The target is a metal-dependent transcriptional regulator from Eubacteriales. Its site is mostly helical, with a few loop residues, and mixes charged side chains with hydrophobic patches.

Target sequence: MRTFVNESAENYLETILILSKKLPVVRSVDIANELGFTKPSVSVAMKNLRQKNQITVTDSGFIYLTDSGKEIAEMIYERHRILSELLISLGVPEDIATQDACRIEHVISAESFDAVKKAIRRCREREDSAPVNPSASPATSTQS

The binder is an antibody Fv, which starts as: VH: QITLKESGPTLVKPTQTLTLTCTFSGFPWTNSLIEMSWIRQPPGKALEWLASIYLKDTKLYNPSLKSRLTVTKDTSKNQVVLTMTNMDPVDTATYYCARSLMFLADYWGQGTLVTVSS VL: DIQMTQSPSSLSTSVGDRVTITCRASQDISEDLAWYQQKPGKAPKLLIYDADSLKSGVASRFSGSGSGTDFTFTISSLQPEDVATYFCQQSLDMSTTFGQGTKLEIK

Structure prediction before any mutation:
């Protein structure tokens, strides 16, 4: 059993969401610059997203996410953020962590990602307990 | 009881390099999700995150200050060290070290005021 | 950077009153918002994370709500020990930013 997911559409929707946090309006030139794609390629992708009711485009060429497009984009953006930070905390350099998060975010199941978030929450709650004081440990003072 | 203590000079001249040390106790730094962070507060202004360092030695820096900042650690001494080059009077602030988990700082030092003036 | 704007900048009210402080983000930050308390001469203390999650050991009179750009911090019944500056923090991205704070005083 497999779930079909259009990774190209998710990449564009996530990019629109990210750019909307940085720019007052998002245009297809902004998307082309961010992704390193040609304007004709981006134009075709925007037409497809519009047909799927995942974006709207104004007469001035301003691109907005619909509710359905935003839901997908926010899901992917959250995965990207959490996975990137987790990899960085595990010792992966930021550039590599971000690149690998981009690859993982489209293929990880909701169940697996939810398990990751729960593990982080449990770790935070565990740290709210009084940790063992390493300077008081006899093992650090007894070797000749 | 978790404690963090900042130490270093309280007065620095413009263009000099600031070095601050955070000494922490009361917890073993064994959890890779914990980062130690440096955060400053100019008088009457908002807190500003500067840098973070993880147990596995990965580091993150505020992009606007990245060229001036270096963070290192010595876990055997329970220390984290911040170096900030080319100090300017606008860098006058209280400098805090903090223990964070996923950027949420749950324990802070008392802070040290660093004044930058001629 | 994501700009965090708090209001009011200061607030004076009576013990037992309900206190409300707001924080507005310059862009949608989902629920990635935390609230801190900083008592005079003391280090900040984390109270609330993920917009509405109370940190362990924090009194139940403190609460938070909101999503997107508009967030609210509430003290249901002000106590004398709650005199402090309160500020918000966004953690949507790794370049975290803070609000300038709201100074809370008792009449």
């Amino acid at each position: 059993m497999r779930t079909f997911v259009n990774e190209s559409a998710e990449n564009y929707l996530e990019t629109i969401l990210i750019l909307s946090k940085k720019l007052p309006v998002v245009r297809s030139v902004d998307i082309a610059n961010e992704l390193g794609f040609t304007k004709p390629s981006v134009s075709v992708a925007m037409k497809n997203l519009r047909q799927k009711n995942q974006i709207t485009v104004t007469d001035s060429g301003f691109i907005y996410l619909t509710d359905s497009g935003k839901e997908i984009a926010e899901m992917i953006y959250e995965r990207h953020r959490i996975l990137s930070e987790l990899l960085i905390s595990l010792g992966v350099p930021e550039d590599i962590a971000t690149q690998d998060a981009c690859r993982i975010e489209h293929v990880i199941s909701a169940e697996s990602f939810d398990a990751v978030k729960k593990a982080i929450r449990r770790c935070r709650e565990r740290e709210d307990s009084a940790p063992v004081n390493p300077s008081a440990s006899p093992a650090t003072s007894t070797q000749s | 009881q978790i404690t963090l203590k900042e130490s270093g000079p309280t007065l620095v001249k413009p263009t000099q390099t600031l070095t601050l040390t955070c000494t922490f106790s009361g917890f073993p730094w064994t959890n890779s999700l914990i980062e130690m962070s440096w955060i400053r507060q100019p008088p009457g202004k908002a807190l500003e995150w500067l840098a973070s360092i993880y147990l596995k030695d990965t580091k993150l820096y505020n992009p606007s200050l990245k060229s001036r900042l270096t963070v290192t650690k010595d876990t055997s001494k329970n220390q984290v060290v911040l170096t900030m080059t080319n100090m300017d009077p606008v860098d006058t602030a209280t400098y805090y070290c903090a223990r964070s988990l996923m950027f949420l700082a749950d324990y802070w030092g008392q802070g040290t005021l660093v004044t930058v003036s001629s | 950077d994501i700009q965090m704007t708090q209001s009011p900048s200061s607030l004076s009210t009576s013990v037992g009153d309900r206190v409300t402080i707001t924080c507005r983000a310059s862009q949608d930050i989902s629920e990635d918002l935390a609230w801190y308390q900083q008592k005079p001469g003391k280090a900040p203390k984390l109270l609330i994370y993920d917009a509405d999650s109370l940190k362990s050991g924090v009194a139940s009179r403190f609460s938070g709500s909101g999503s997107g750009t508009d967030f609210t911090f509430t003290i249901s019944s002000l106590q004398p020990e709650d005199v402090a500056t309160y500020f918000c923090q966004q953690s949507l991205d790794m370049s975290t930013t803070f609000g300038q704070g709201t100074k809370l005083e008792i009449k």

Binder residues carry H: for the heavy chain or L: for the light chain and are numbered sequentially along each, while target residues have no prefix. Every structure and outcome here is computed, and none is measured. Each round makes one replacement in the running best, initially the starting design, and compares the two.

## Round 1: H:G26E

H:G26, in CDR-H1, only grazes the target's P131, V132 and N133. What happens to binding with H:G26E?

Predicted binding stays put, and the starting design remains the running best. The glutamate just brushes V132, so it probably lies too far out to matter.

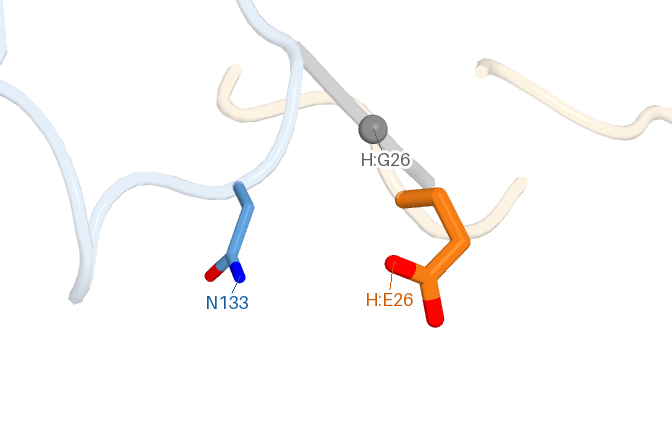
H:G26E near N133, with the old residue in gray, the new one in orange and the target in blue. Throughout, dashed lines are the polar contacts of just the one model drawn; the text goes by what most predictions agree on, which may be fewer bonds.

## Round 2: L:S56I

L:S56, in CDR-L2, rests against D128. Does L:S56I give a stronger binder, a weaker one or no change?

Essentially no change is predicted, so serine stays. Isoleucine leans on E125 instead, apparently trading one contact for another of similar worth.

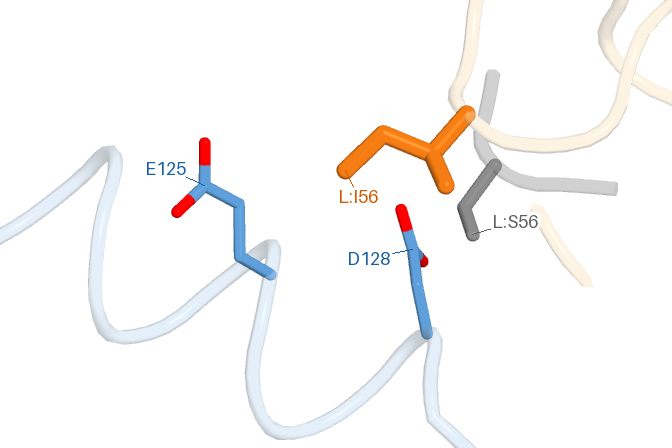
L:S56I with target residues E125 and D128.

## Round 3: L:S91I

L:S91, in CDR-L3, is in faint contact with R81. Does L:S91I improve binding?

No, the prediction is roughly neutral, and the replacement is set aside. Isoleucine only skims R81 and E85, which suggests that its extra bulk finds little to hold.

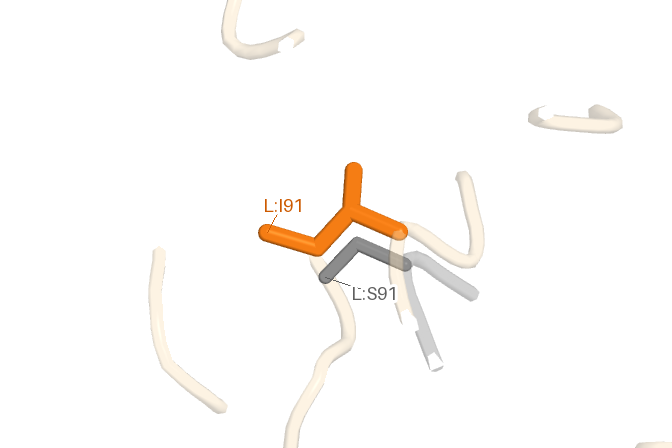
L:S91I, with no target residue close enough to be drawn.

## Round 4: L:D28Q

L:D28, in CDR-L1, sits close to E74, and both are negatively charged. How does binding respond to L:D28Q?

Predicted binding increases, and this variant becomes the running best. Glutamine lies against E74, probably relieving repulsion while keeping a polar surface. Elsewhere, L:Y49 gains a hydrogen bond to D128, and H:D106 no longer sits close to that same acid, which may also help.

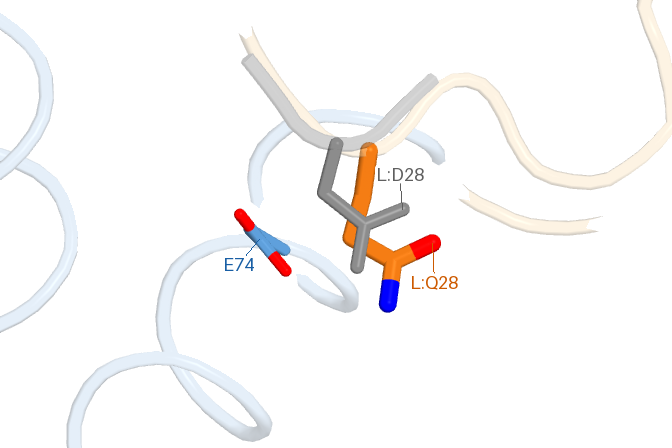
L:D28Q beside target E74, with the old binder laid onto the new pose.

## Round 5: H:S32G

H:S32, in CDR-H1, lightly brushes S89 and L90. Would you class H:S32G as stronger, weaker or unchanged?

It is a weaker binder in the prediction and is dropped. Glycine still grazes S89, but the hydrogen bond from L:Y49 to D128 disappears. The local contacts explain little, though glycine may loosen the loop.

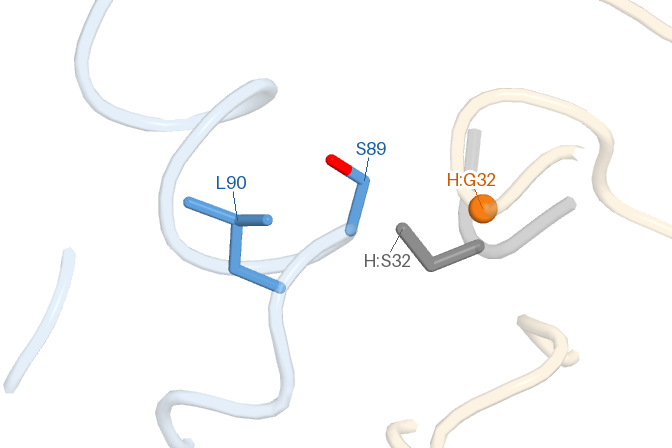
H:S32G with target residues S89 and L90.

## Round 6: H:L101V

H:L101, in CDR-H3, nestles against C123, R124 and E127. Does H:L101V help binding?

No, it makes predicted binding worse, so leucine stays. Valine keeps only the contact with R124. Both side chains are hydrophobic, but the shorter one seems unable to span this stretch of helix.

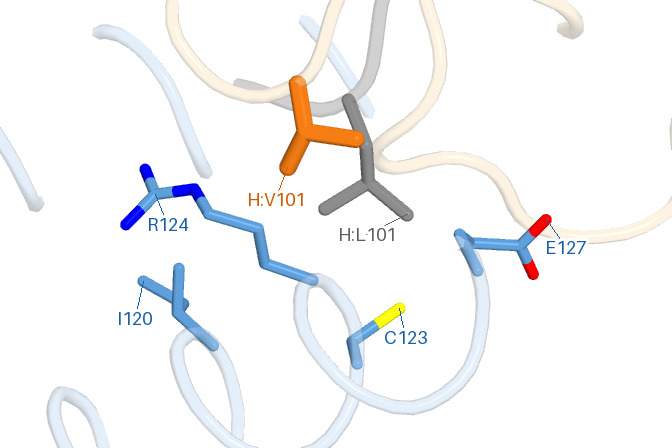
H:L101V with target residues I120, C123, R124 and E127.

## Round 7: L:K55L

L:K55, in CDR-L2, forms a salt bridge with D128. What does L:K55L do to binding?

Computed binding decreases, and lysine is kept. Leucine still touches D128 but cannot pair with its charge, which is the likely cost. The acidic H:D106 also ends up near D128 again.

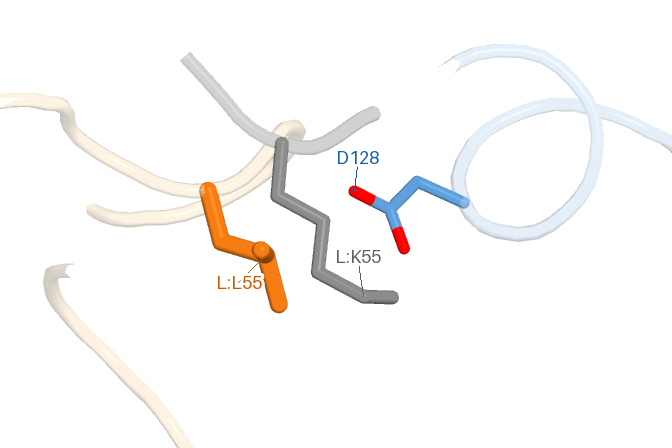
L:K55L beside target D128.

## Round 8: L:S30R

L:S30, in CDR-L1, only just reaches E78 and K117. Where does L:S30R belong: stronger, weaker or no change?

It is predicted to be weaker and is not carried forward. Arginine meets M75 and forms a salt bridge with E78, which looks attractive locally. However, H:L101 loses E127, L:Q27 loses Y77 and H:I2 loses V132. Other contacts form too, so the cause is unclear, but the wider shifts may outweigh the new bridge.

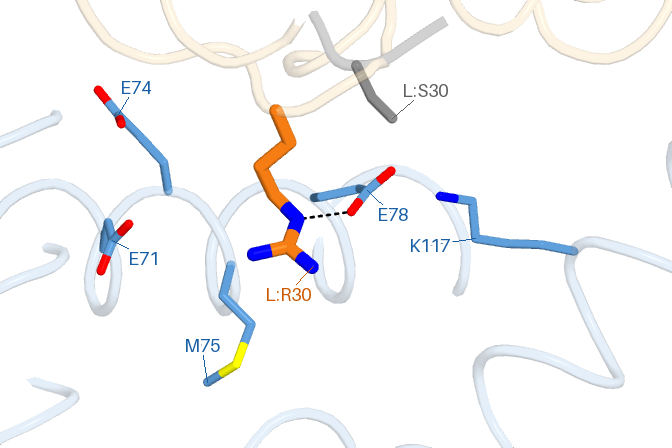
L:S30R with target residues E71, E74, M75, E78 and K117.

## Round 9: L:K55D

In the running best, L:K55 still pairs with D128. Is binding improved by L:K55D?

No, predicted binding is far worse, and lysine stays. The variant cannot be placed on the target with confidence, so there are no new contacts to interpret. Reversing the charge plausibly turns attraction to D128 into repulsion.

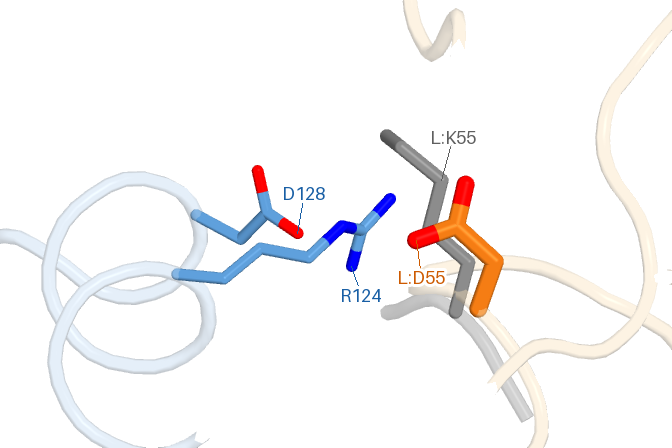
L:K55D with target residues R124 and D128.

## Round 10: H:F103S

H:F103, in CDR-H3, presses against E85. Suppose we introduce H:F103S: what happens to binding?

Modelled binding increases, and H:F103S joins L:D28Q in the running best. Serine hydrogen-bonds to E85 through both side chain and backbone, and H:L101 regains a backbone hydrogen bond to R124. A carboxylate is probably better served by these donors than by a nonpolar ring.

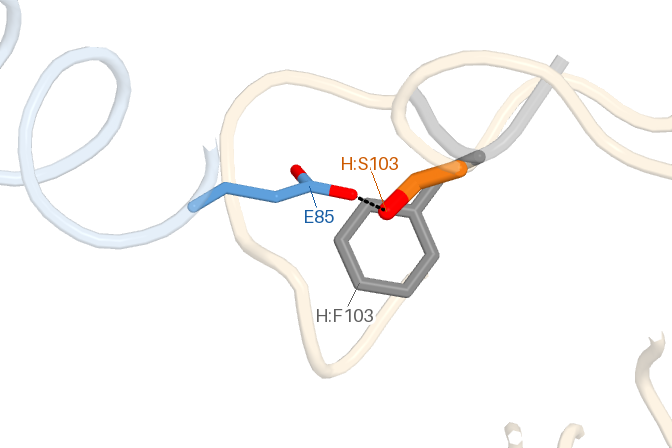
H:F103S beside target E85.

## Round 11: L:Q28Y

L:Q28 lies against E74. Does L:Q28Y make the binder stronger, weaker or no different?

The prediction is a weaker binder, so glutamine stays. Tyrosine also touches E74, but neighboring L:Q27 loses Y77, and hydrogen bonds to R124 and D128 vanish elsewhere. Being uncharged is apparently not enough here, and the larger ring may shift how the binder sits.

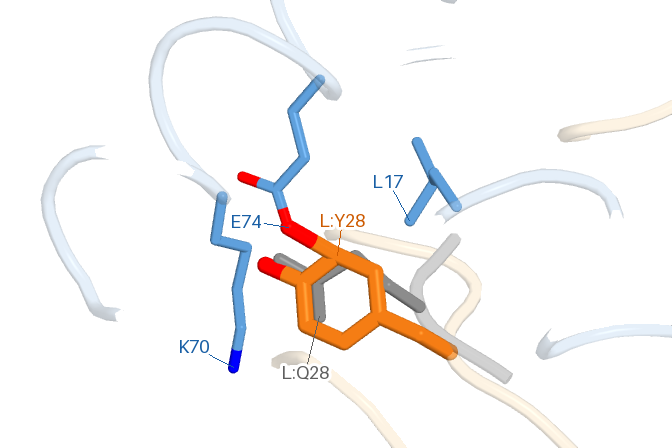
L:Q28Y with target residues L17, K70 and E74, the old binder laid onto the new pose.

## Round 12: L:Y49D

The framework residue L:Y49 contacts R124 and E125 and hydrogen-bonds to D128. Does L:Y49D strengthen binding?

No, computed binding becomes far worse, and tyrosine is retained. Aspartate scarcely reaches R124, and both H:L101 and H:M102 lose their backbone hydrogen bonds to that arginine. The likely trouble is losing a broad supporting ring while adding negative charge near an acidic patch.

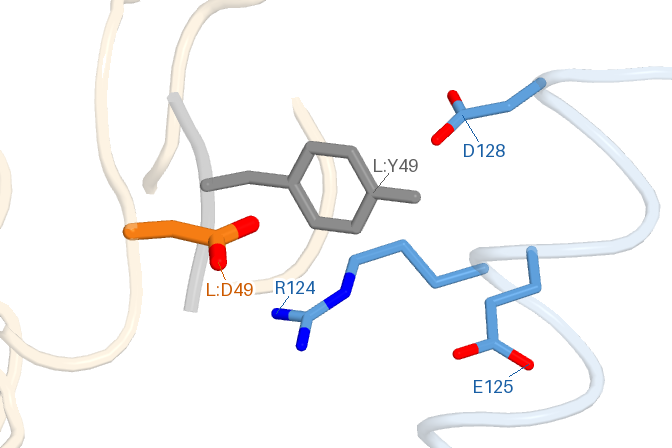
L:Y49D with target residues R124, E125 and D128.

## Round 13: L:L92Y

L:L92, in CDR-L3, fits against Y77, E78, R81 and I82. What becomes of binding with L:L92Y?

Predicted binding decreases, leaving the running best as it is. Of those partners, tyrosine keeps only Y77. Its long, flat ring probably follows the helix surface less well than branched leucine does.

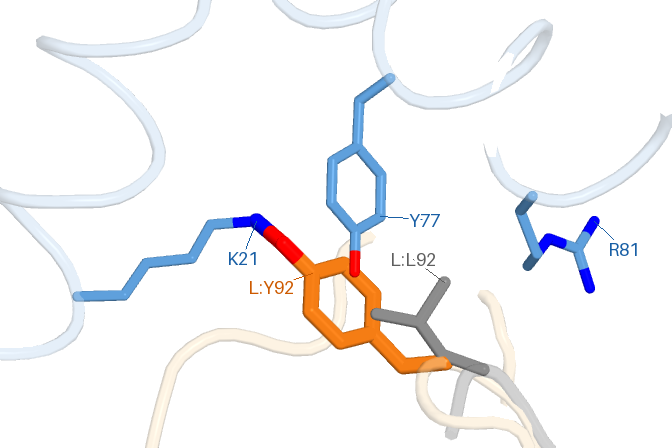
L:L92Y with target residues K21, Y77 and R81, the old binder laid onto the new pose.

## Round 14: L:K55H

L:K55 holds its salt bridge to D128. Would you sort L:K55H as stronger, weaker or unchanged?

It is modelled as weaker, so lysine remains. Histidine touches D128 and hydrogen-bonds to it, but is mostly uncharged at neutral pH. Together with leucine and aspartate, it suggests that positive charge is what counts at this position.

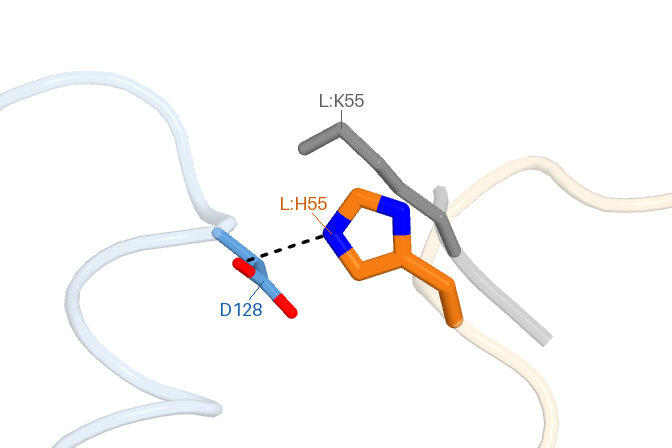
L:K55H beside target D128.

## Round 15: L:S91Y

In the current pose, L:S91 makes glancing contact with R124. Does L:S91Y improve binding?

Yes, predicted binding improves, and the replacement enters the running best. Tyrosine settles against R124 and L:Y49 gains packing against D128, although H:L101 loses C123 and L:L92 loses I82. An aromatic ring suits arginine's flat charged group, which may explain why tyrosine helps where isoleucine does not, though isoleucine was tried in an earlier design.

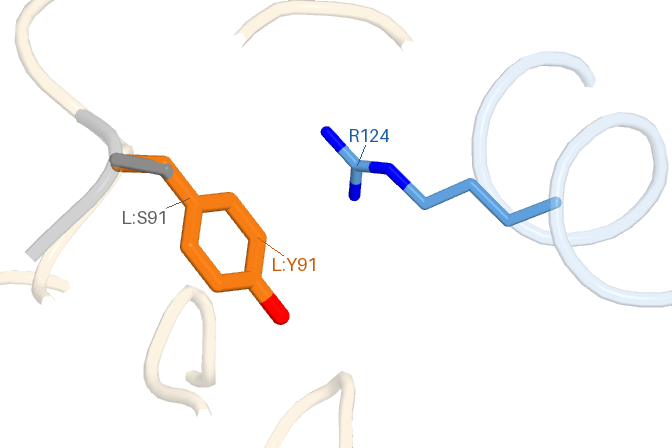
L:S91Y beside target R124.

## Round 16: H:M102D

H:M102, in CDR-H3, tucks against E85, L86 and I120, with a backbone hydrogen bond to R124. What happens to binding with H:M102D?

Predicted binding decreases sharply, and methionine stays. No reliable pose emerges, so the new contacts are unknown. A short, charged side chain probably fits poorly against hydrophobic L86 and I120, especially with acidic E85 next door.

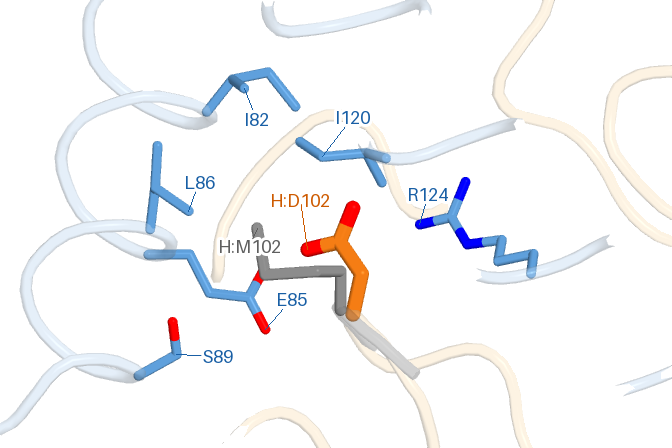
H:M102D with target residues I82, E85, L86, S89, I120 and R124, the variant laid onto the earlier design's pose.

## The resulting design

The overall best carries L:D28Q, H:F103S and L:S91Y. It is predicted to bind far better than the start, and its interface is modelled with confidence.

Its sequence is: VH: QITLKESGPTLVKPTQTLTLTCTFSGFPWTNSLIEMSWIRQPPGKALEWLASIYLKDTKLYNPSLKSRLTVTKDTSKNQVVLTMTNMDPVDTATYYCARSLMSLADYWGQGTLVTVSS VL: DIQMTQSPSSLSTSVGDRVTITCRASQQISEDLAWYQQKPGKAPKLLIYDADSLKSGVASRFSGSGSGTDFTFTISSLQPEDVATYFCQQYLDMSTTFGQGTKLEIK

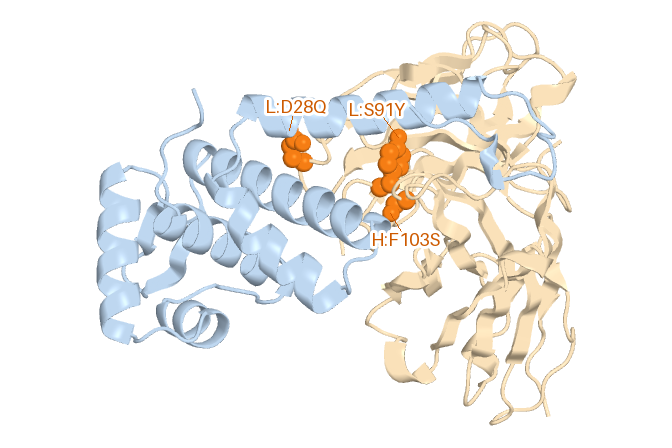
The whole final complex, with the target pale blue, the binder pale orange and the side chains that differ from the start as orange spheres.

## What this target wants

The predictions favor a CDR-H3 that combines hydrophobic reach with polar pairing: leucine at H:101 against R124 and E127, methionine at H:102 against L86 and I120, and a small hydrogen-bond donor, serine, at H:103 for E85.

In the light chain, they favor tyrosines at L:91 and L:49 facing R124 and D128 respectively, positively charged lysine at L:55 for D128, leucine at L:92 along Y77, E78 and R81, and neutral, polar glutamine at L:28 beside E74. The final model also has CDR-H2 covering I88 to G91 and H:R99 paired with E127, though no round tests these. H:26 and L:56 each tolerate the one replacement tried.

Above all, the predictions argue against aspartate at L:49, L:55 or H:102, each of which lies near a target acid. They also disfavor removing the charge at L:55, shortening H:101, placing tyrosine at L:28 or L:92, and using glycine at H:32. Arginine at L:30 fares worse despite its salt bridge, so weigh any new contact against what changes across the rest of the interface.